Scientist: The target is the phosphohistidine phosphatase SixA from Gammaproteobacteria.

Target sequence: MKSVLYLMRHATADVRNSQVDEADRCLNEKGRLQARRVAAFMQKQGLIPDRIFCSPHTKAMQTAALVRKDLAVKVQVEEWPCLLPSVAATEAKTYLFSQLQNDEAVLLVGHEPELALLVNELLGLDKIFLELKKASLTCLELDLAATVPVRLAWSVPAKFM

Starting binder: SNLTQPEYANAIMQTFMAHGEKFTLQEFLEIFEGFQELDDEDNDELTDEQDREGLAALLERARRIAQ

Structure prediction before any mutation:
């Protein structure tokens, strides 16, 4: 089975406020611009996911929705509870592999440190080596029949897109 | 300083897409960690020239490994 996996940390949200739950924090103007910049980069480079999945947190849903809209991805964004904060990387990996299809590209929109931990789990690493900036985009290539089944292809921060 | 910041980022990405088999995982992680660290998110203390110098250094390292 061969697949391409894009990992995106949600874009910048409103400053924390004791009146708003963390799950409900929205993207701010900087975050909306970040998400649109990433989508433009993906379109220019031909990095078009077939499906987009996100954490149910509002900022992750908003990030995913902006990217979907600008890339004109026809399938609706699907929420995955396994991408929520504090969910173990092993659970996210198990669910991901149950959903991946051959020759498919997918985008996951999630949180730190959970995305970095998922990268570690997929690569078989014992500790985090790669910390992901808000709205950054990371690409893994999966070929489960290969000697090295998961390969880190690249990781690009939104600032330089 | 001949490239814009997005042009450096694209050149780095293209080097890995074209020659990724020549990199160890550690070399990947060091270069990509450096790339992520140049984005200071909420505080832009680096000048545009410092950003370009950092990007140029990463690209040079990637190309040397890819030779």
């Amino acid at each position: 089975m061969k697949s391409v996996l894009y990992l995106m940390r949600h874009a910048t949200a409103d400053v924390r406020n004791s009146q708003v739950d963390e799950a409900d924090r929205c993207l701010n103007e900087k975050g909306r611009l970040q998400a649109r910049r990433v989508a433009a980069f993906m379109q220019k480079q031909g990095l078009i996911p077939d499906r987009i999945f996100c954490s149910p947190h509002t900022k992750a849903m908003q990030t995913a929705a902006l990217v979907r809209k600008d890339l004109a991805v026809k399938v609706q964004v699907e929420e995955w509870p396994c991408l929520l904060p504090s969910v173990a990387a092993t659970e996210a990996k198990t669910y991901l592999f149950s959903q991946l299809q051959n020759d498919e590209a997918v985008l996951l929109v999630g949180h730190e440190p959970e995305l970095a931990l998922l990268v570690n789990e997929l690569l078989g690493l014992d500790k985090i080596f790669l910390e992901l900036k808000k709205a950054s985009l990371t690409c893994l290539e999966l070929d489960l029949a290969a000697t090295v089944p998961v390969r880190l292809a690249w990781s690009v921060p939104a600032k330089f897109m | 300083s001949n490239l814009t910041q997005p042009e450096y980022a694209n050149a780095i990405m293209q080097t890995f897409m074209a020659h990724g088999e020549k990199f160890t995982l550690q070399e990947f992680l060091e270069i990509f960690e450096g790339f992520q660290e140049l984005d200071d998110e909420d505080n832009d203390e680096l000048t545009d020239e410092q950003d370009r110098e950092g990007l140029a250094a990463l690209l040079e390292r990637a190309r040397r490994i890819a030779q």

All structures and binding effects here are predicted, not measured.

Does the binder variant with Leu38 to Trp and Asp42 to Trp bind less or more avidly than the start?

Colleague: Far less avidly, by prediction. Helix 2's Leu38 contacts target Lys159 and Phe160, while loop residue Asp42 grazes target Lys134. The variant cannot be placed reliably, so contacts offer no explanation.

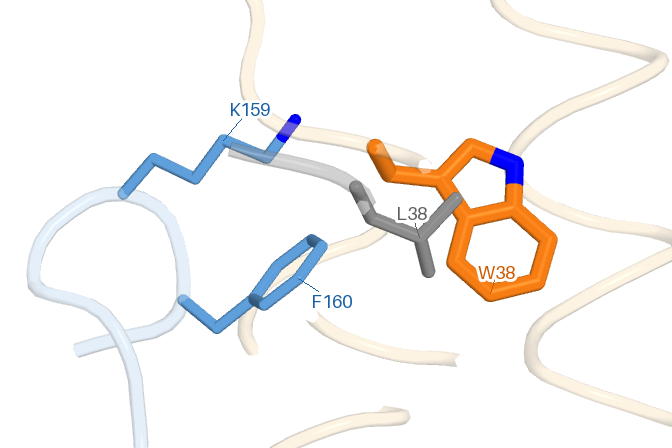
Leu38 to Trp, with the old side chain gray, the new one orange, and target Lys159 and Phe160 blue. Each close-up shows one of several predicted models, with close polar atoms joined by dashes; some don't hold up in repeat predictions, and the text doesn't count them.

Scientist: Would Phe32 to Leu with Asp51 to Ile make binding weaker or stronger?

Colleague: Stronger, the predictions say, so both carry forward. On helix 2, Leu32 trades target Ala153 and Trp154 for Leu130. On helix 3, Ile51 gives up a salt bridge to target Lys159 but keeps Phe160, which may prefer a nonpolar neighbour.

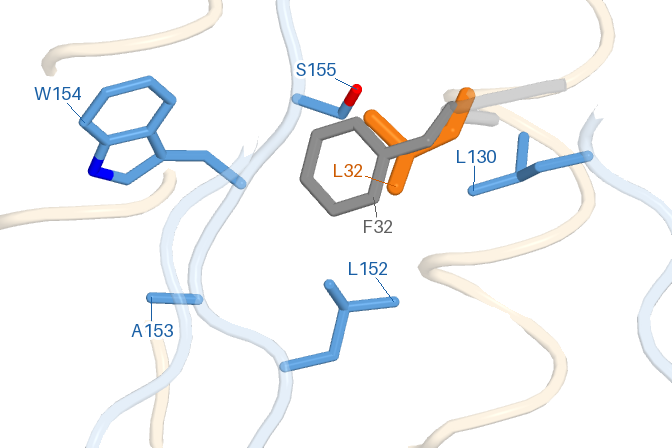
Phe32 to Leu, with target Leu130, Ala153 and Trp154.

Scientist: Does the Asp39 to Tyr variant lose affinity?

Colleague: Yes, predicted affinity drops sharply. This helix 2 position keeps target Lys133, Pro157 and Lys159 and adds Phe160. The ring may be too bulky there.

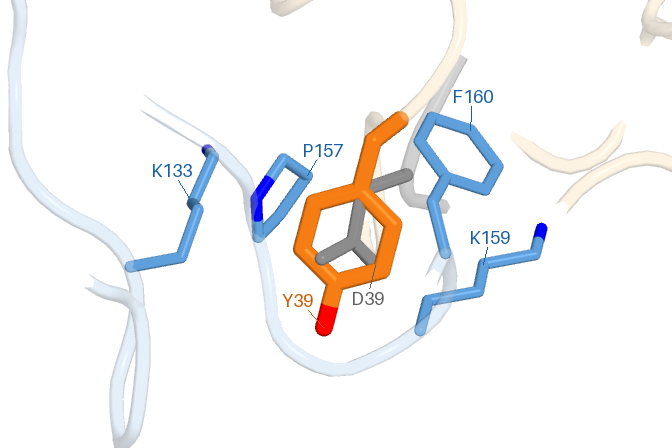
Asp39 to Tyr, with target Lys133, Pro157, Lys159 and Phe160.

Scientist: Is Leu32 to Phe with Gln36 to Leu favourable for binding?

Colleague: Strongly unfavourable, as modelled. Phe32 swaps target Leu152 for Leu132. Helix 2's Gln36 lightly touches target residues including Lys133 and Ser155, whereas Leu36 rests against Lys133. Losing a side chain capable of hydrogen bonding may hurt.

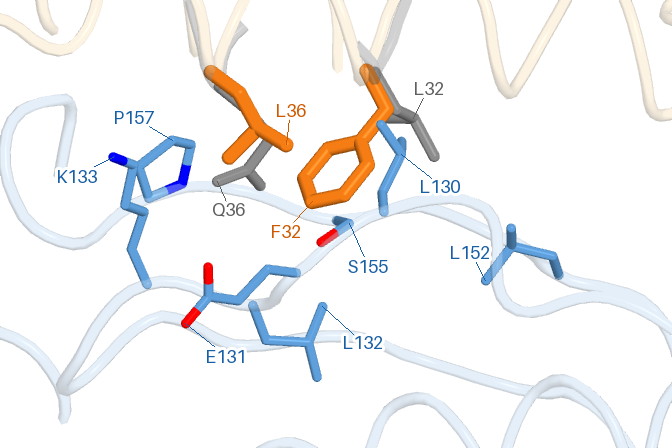
Gln36 to Leu and Leu32 to Phe, with target Leu132, Lys133 and Ser155.

Scientist: Where does Gly20 to Ala land relative to the best design so far?

Colleague: About level in the predictions, and it is not kept. On helix 1, the added methyl turns a glancing contact with target Arg151 into packing, without evident benefit.

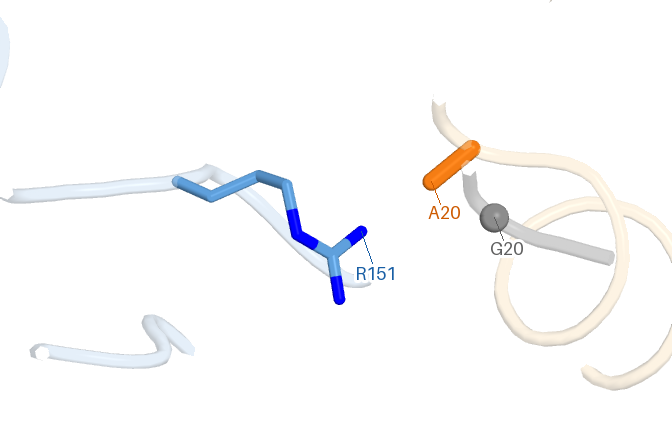
Gly20 to Ala, beside target Arg151.

Scientist: Is the interaction likely to be reinforced by Pro6 to Ile with Asp40 to Gln?

Colleague: No, it is predicted to be badly undermined. Helix 1's Ile6 sits more snugly against target Met161, but loop residue 40 loses its salt bridge to target Lys159. Either mutation could be responsible.

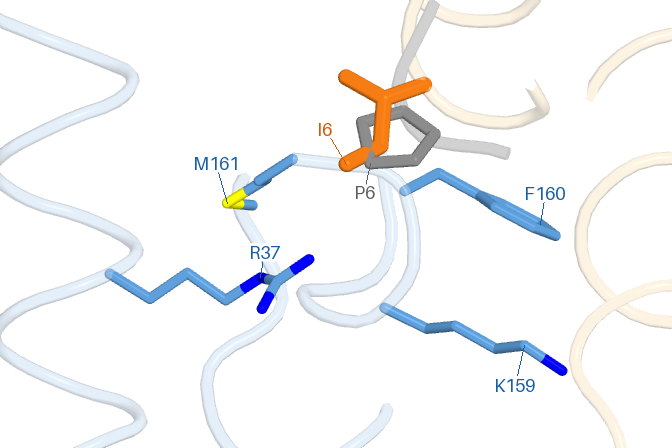
Pro6 to Ile, near target Phe160 and Met161.

Scientist: Does the Phe28 to Lys variant bind less or more avidly?

Colleague: More avidly, as computed, and it becomes the best design so far. This helix 2 residue exchanges packing against target Ala153 for a hydrogen bond to the Leu152 backbone, suggesting that this strand welcomes a donor.

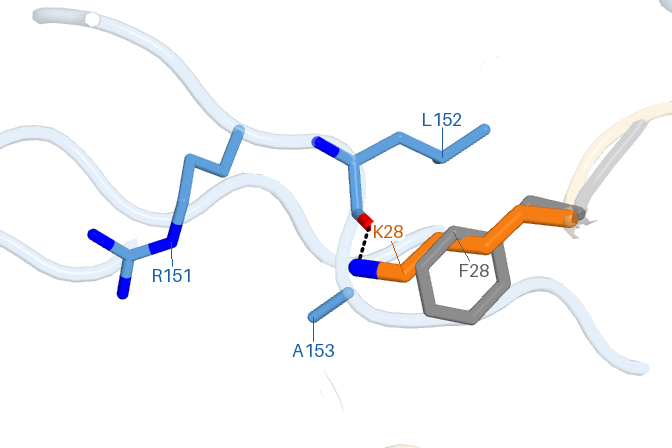
Phe28 to Lys, with target Arg151, Leu152 and Ala153.

Scientist: Would Gln5 to Val with Leu32 to Tyr weaken or strengthen binding?

Colleague: Much weaker binding is expected. Helix 1's Gln5 lies against target Phe160, and Leu32 against target Leu130, Leu152, Trp154 and Ser155. The variant has no dependable bound structure, leaving the cause open.

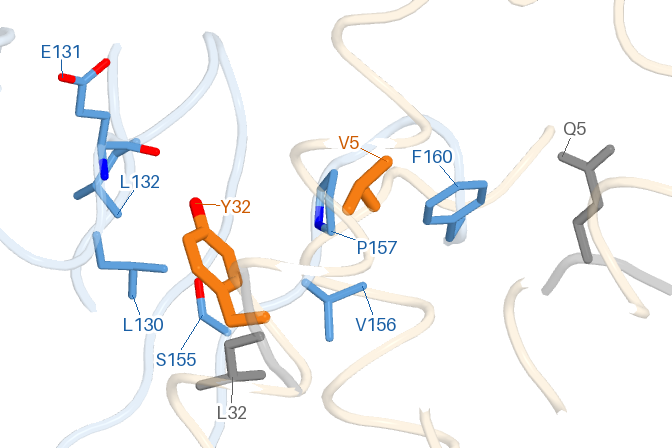
Leu32 to Tyr and Gln5 to Val, overlaid on the earlier design's pose, with target Leu130, Ser155 and Phe160.

Scientist: Does Leu32 to Phe with Asp39 to Gly cost affinity?

Colleague: No, predicted affinity rises, and both are kept. Phe32 retains target Trp154 and Ser155 but leaves Leu130 and Leu152. Gly39 loses a backbone hydrogen bond to target Lys133 and only skims Pro157, Lys159 and Phe160. Glycine may relieve crowding, though its effect is not isolated.

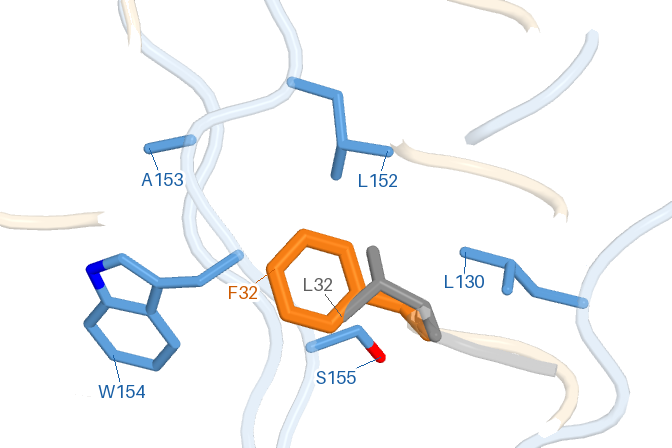
Leu32 to Phe, with target Leu130, Leu152, Trp154 and Ser155.

Scientist: Is Met13 to Leu with Leu38 to Phe favourable or unfavourable?

Colleague: It looks neutral in the predictions, so neither stays. Both hydrophobic replacements keep their target partners: Phe41, Trp154 and Val156 for helix 1's residue 13, and Phe160 for residue 38.

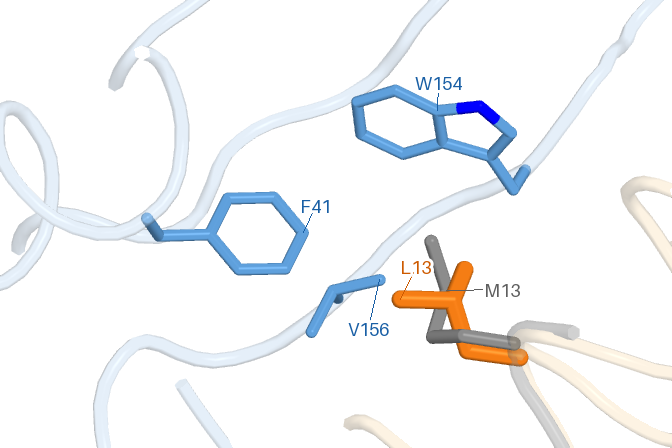
Met13 to Leu, with target Phe41, Trp154 and Val156.

Scientist: Where does Leu25 to Phe land against the best design so far?

Colleague: Below it, by prediction. This helix 2 residue adds target Leu123 and Leu125 to its Leu152 contact, but binder Leu29 loses target Leu125 and Leu152. The ring may displace its neighbour.

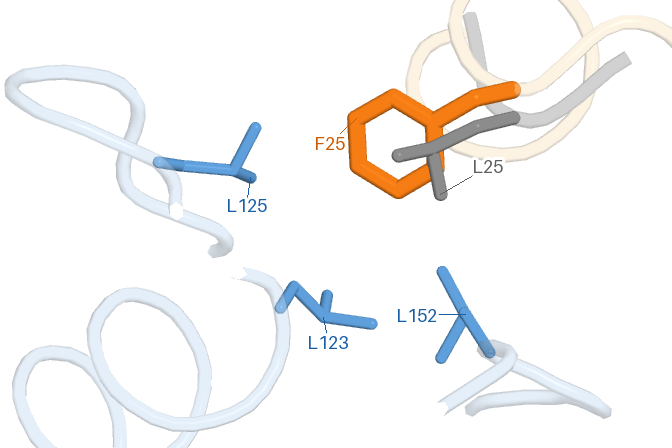
Leu25 to Phe, with target Leu123, Leu125 and Leu152.

Scientist: Is Phe32 to Thr with Leu38 to Ser likely to reinforce the interaction?

Colleague: No, the modelled interaction weakens. Thr32 leaves target Trp154 for Leu130, while Ser38 still meets target Phe160. Both offer less nonpolar surface, a plausible cause.

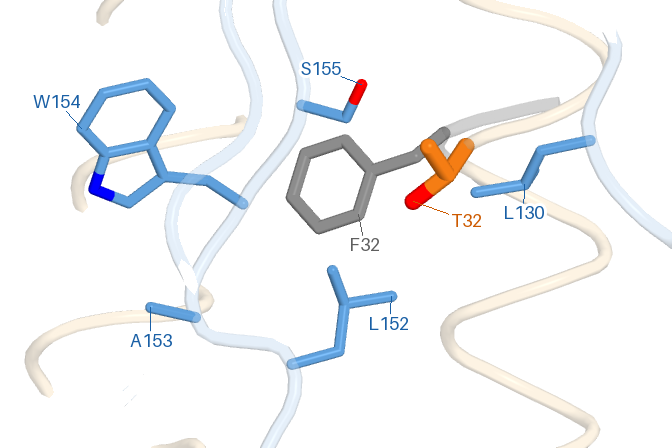
Phe32 to Thr, with target Leu130, Trp154 and Ser155.

Scientist: Does the variant with Gln5 to Thr and Gly39 to Asn bind less or more avidly?

Colleague: Far less avidly, as computed. Thr5 keeps target Phe160. Asn39 presses against target Pro157, Lys159 and Phe160, and binder Gln36 loses its hydrogen bond to target Ser136. Filling glycine's space may disturb nearby contacts.

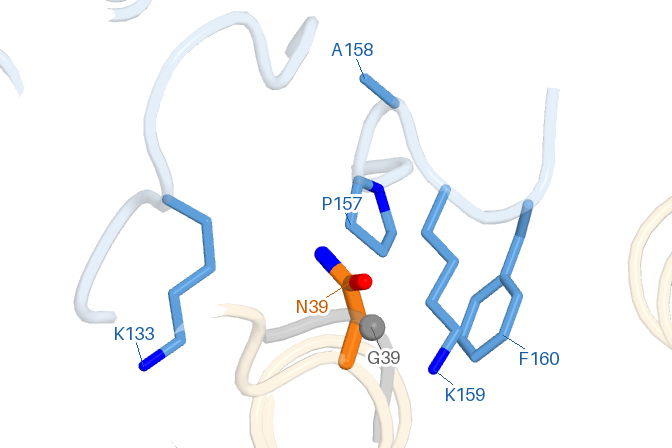
Gly39 to Asn, with target Pro157, Lys159 and Phe160.

Scientist: Would binding be weaker or stronger with Phe32 to Thr and Gly39 to Phe?

Colleague: Much weaker, the predictions suggest. Thr32 again loses target Trp154. Phe39 lies against target Lys133, Pro157 and Lys159, while binder Gln36 loses its hold on Lys133, possibly through crowding.

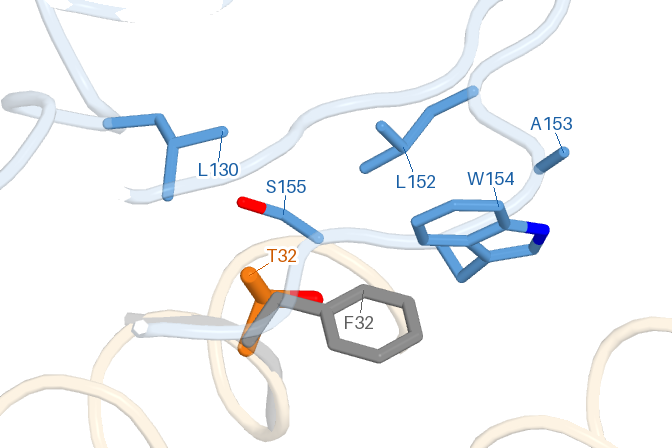
Phe32 to Thr, near target Leu130 and Trp154.

Scientist: Does the variant with Phe32 to Leu and Gly39 to Glu lose affinity?

Colleague: Yes, modelled affinity falls. Leu32 exchanges target Trp154 for Leu130 and Leu152. Glu39 reaches target Lys133, Pro157, Lys159 and Phe160 without forming a salt bridge, so its bulk and charge may go uncompensated.

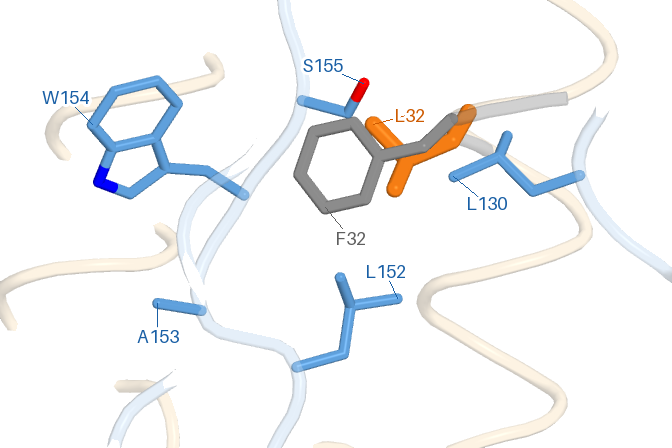
Phe32 to Leu, with target Leu130, Leu152 and Trp154.

Scientist: Is Phe32 to Lys with Asp40 to Ser favourable or unfavourable?

Colleague: Very unfavourable, by prediction. Lys32 leaves target Trp154 for Phe129, bringing charge to a largely nonpolar patch. Ser40 loses the salt bridge that Asp40 now makes with target Lys133. Both could hurt.

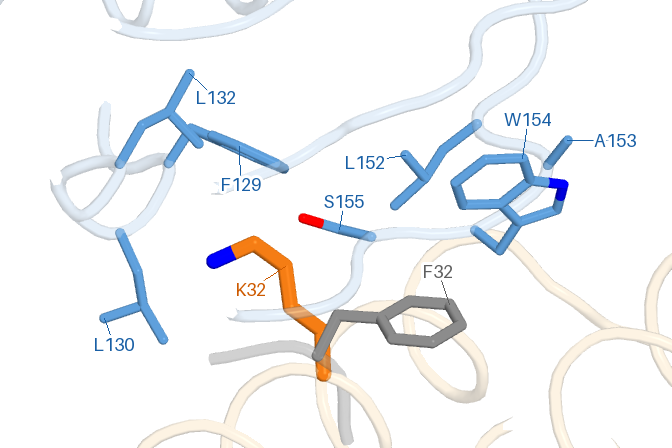
Phe32 to Lys, with target Phe129, Trp154 and Ser155.

Scientist: Where does Glu33 to Ser with Phe35 to Val land relative to the best design so far?

Colleague: Above it in the predictions, so both helix 2 mutations stay. Glu33 only brushes target Phe129 and Leu130, whereas Ser33 hydrogen bonds to the Phe129 backbone. Val35 loses target Val156 but keeps Pro157 and Phe160. The new bond or the reduced bulk may help.

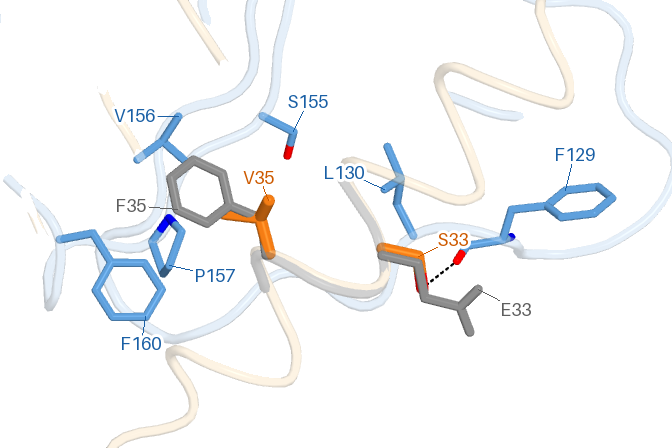
Phe35 to Val and Glu33 to Ser, with target Phe129, Val156, Pro157 and Phe160.

Scientist: Is the interaction likely to be reinforced by Phe16 to Ile with Met17 to Gln?

Colleague: No, it is expected to stay about the same, and neither is kept. On helix 1, residue 16 still scarcely reaches target Ala153, and residue 17 still rests on target Trp154.

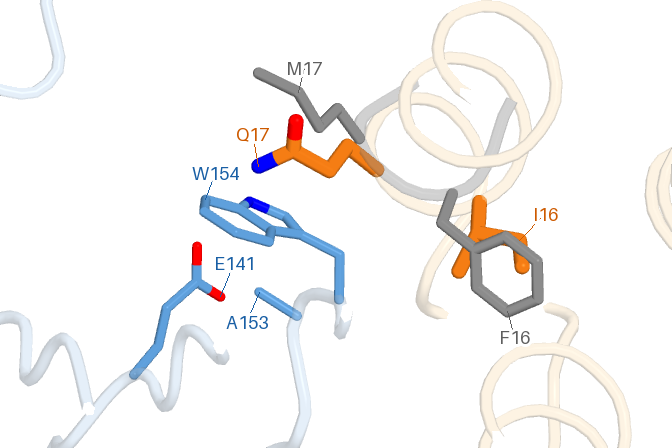
Met17 to Gln and Phe16 to Ile, with target Ala153 and Trp154.

Scientist: Which design is best overall?

Colleague: The one carrying Phe28 to Lys, Glu33 to Ser, Phe35 to Val, Asp39 to Gly and Asp51 to Ile, with Phe32 restored. Its predicted binding is far better than the start's, and its interface is modelled with confidence.

Final binder: SNLTQPEYANAIMQTFMAHGEKFTLQEKLEIFSGVQELGDEDNDELTDEQIREGLAALLERARRIAQ

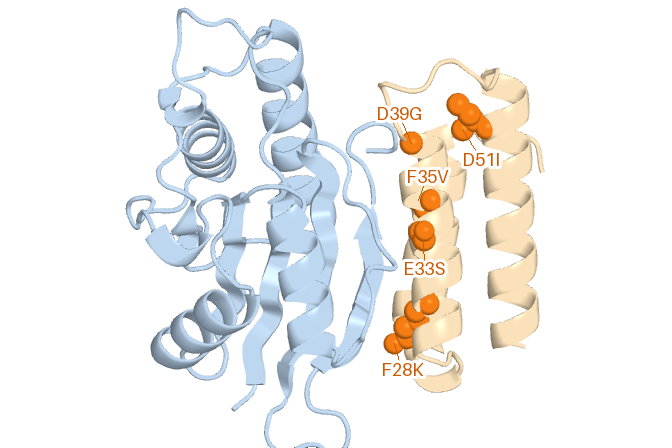
The final complex, with the target pale blue, the binder pale orange, and side chains differing from the start as orange spheres.

Scientist: What does this target want from a binder?

Colleague: The predictions favour hydrophobic packing bordered by hydrogen bonds to the target's backbone. Binder Met13, Met17 and Phe32 cover target Trp154, with leucine also workable at 13 and, in some backgrounds, 32. Binder Val35, Leu38, Ile51 and Leu55 gather around target Phe160, while binder Leu25 and Leu29 meet the target's leucine-rich patch.

Polar side chains suit binder positions 28, 33 and 36, where Lys, Ser and Gln bond to the backbone of target Leu152, Phe129 and Lys133, respectively. The binder's acidic Asp40 and Glu41 pair with target Lys133 and Lys30.

The predictions also favour glycine at binder position 39 and avoiding aromatic rings there or at 25. Variants that put polar or charged residues at 32, or replace Gln36 or Asp40, all fare worse, though those mutations come in pairs, so their individual costs remain uncertain.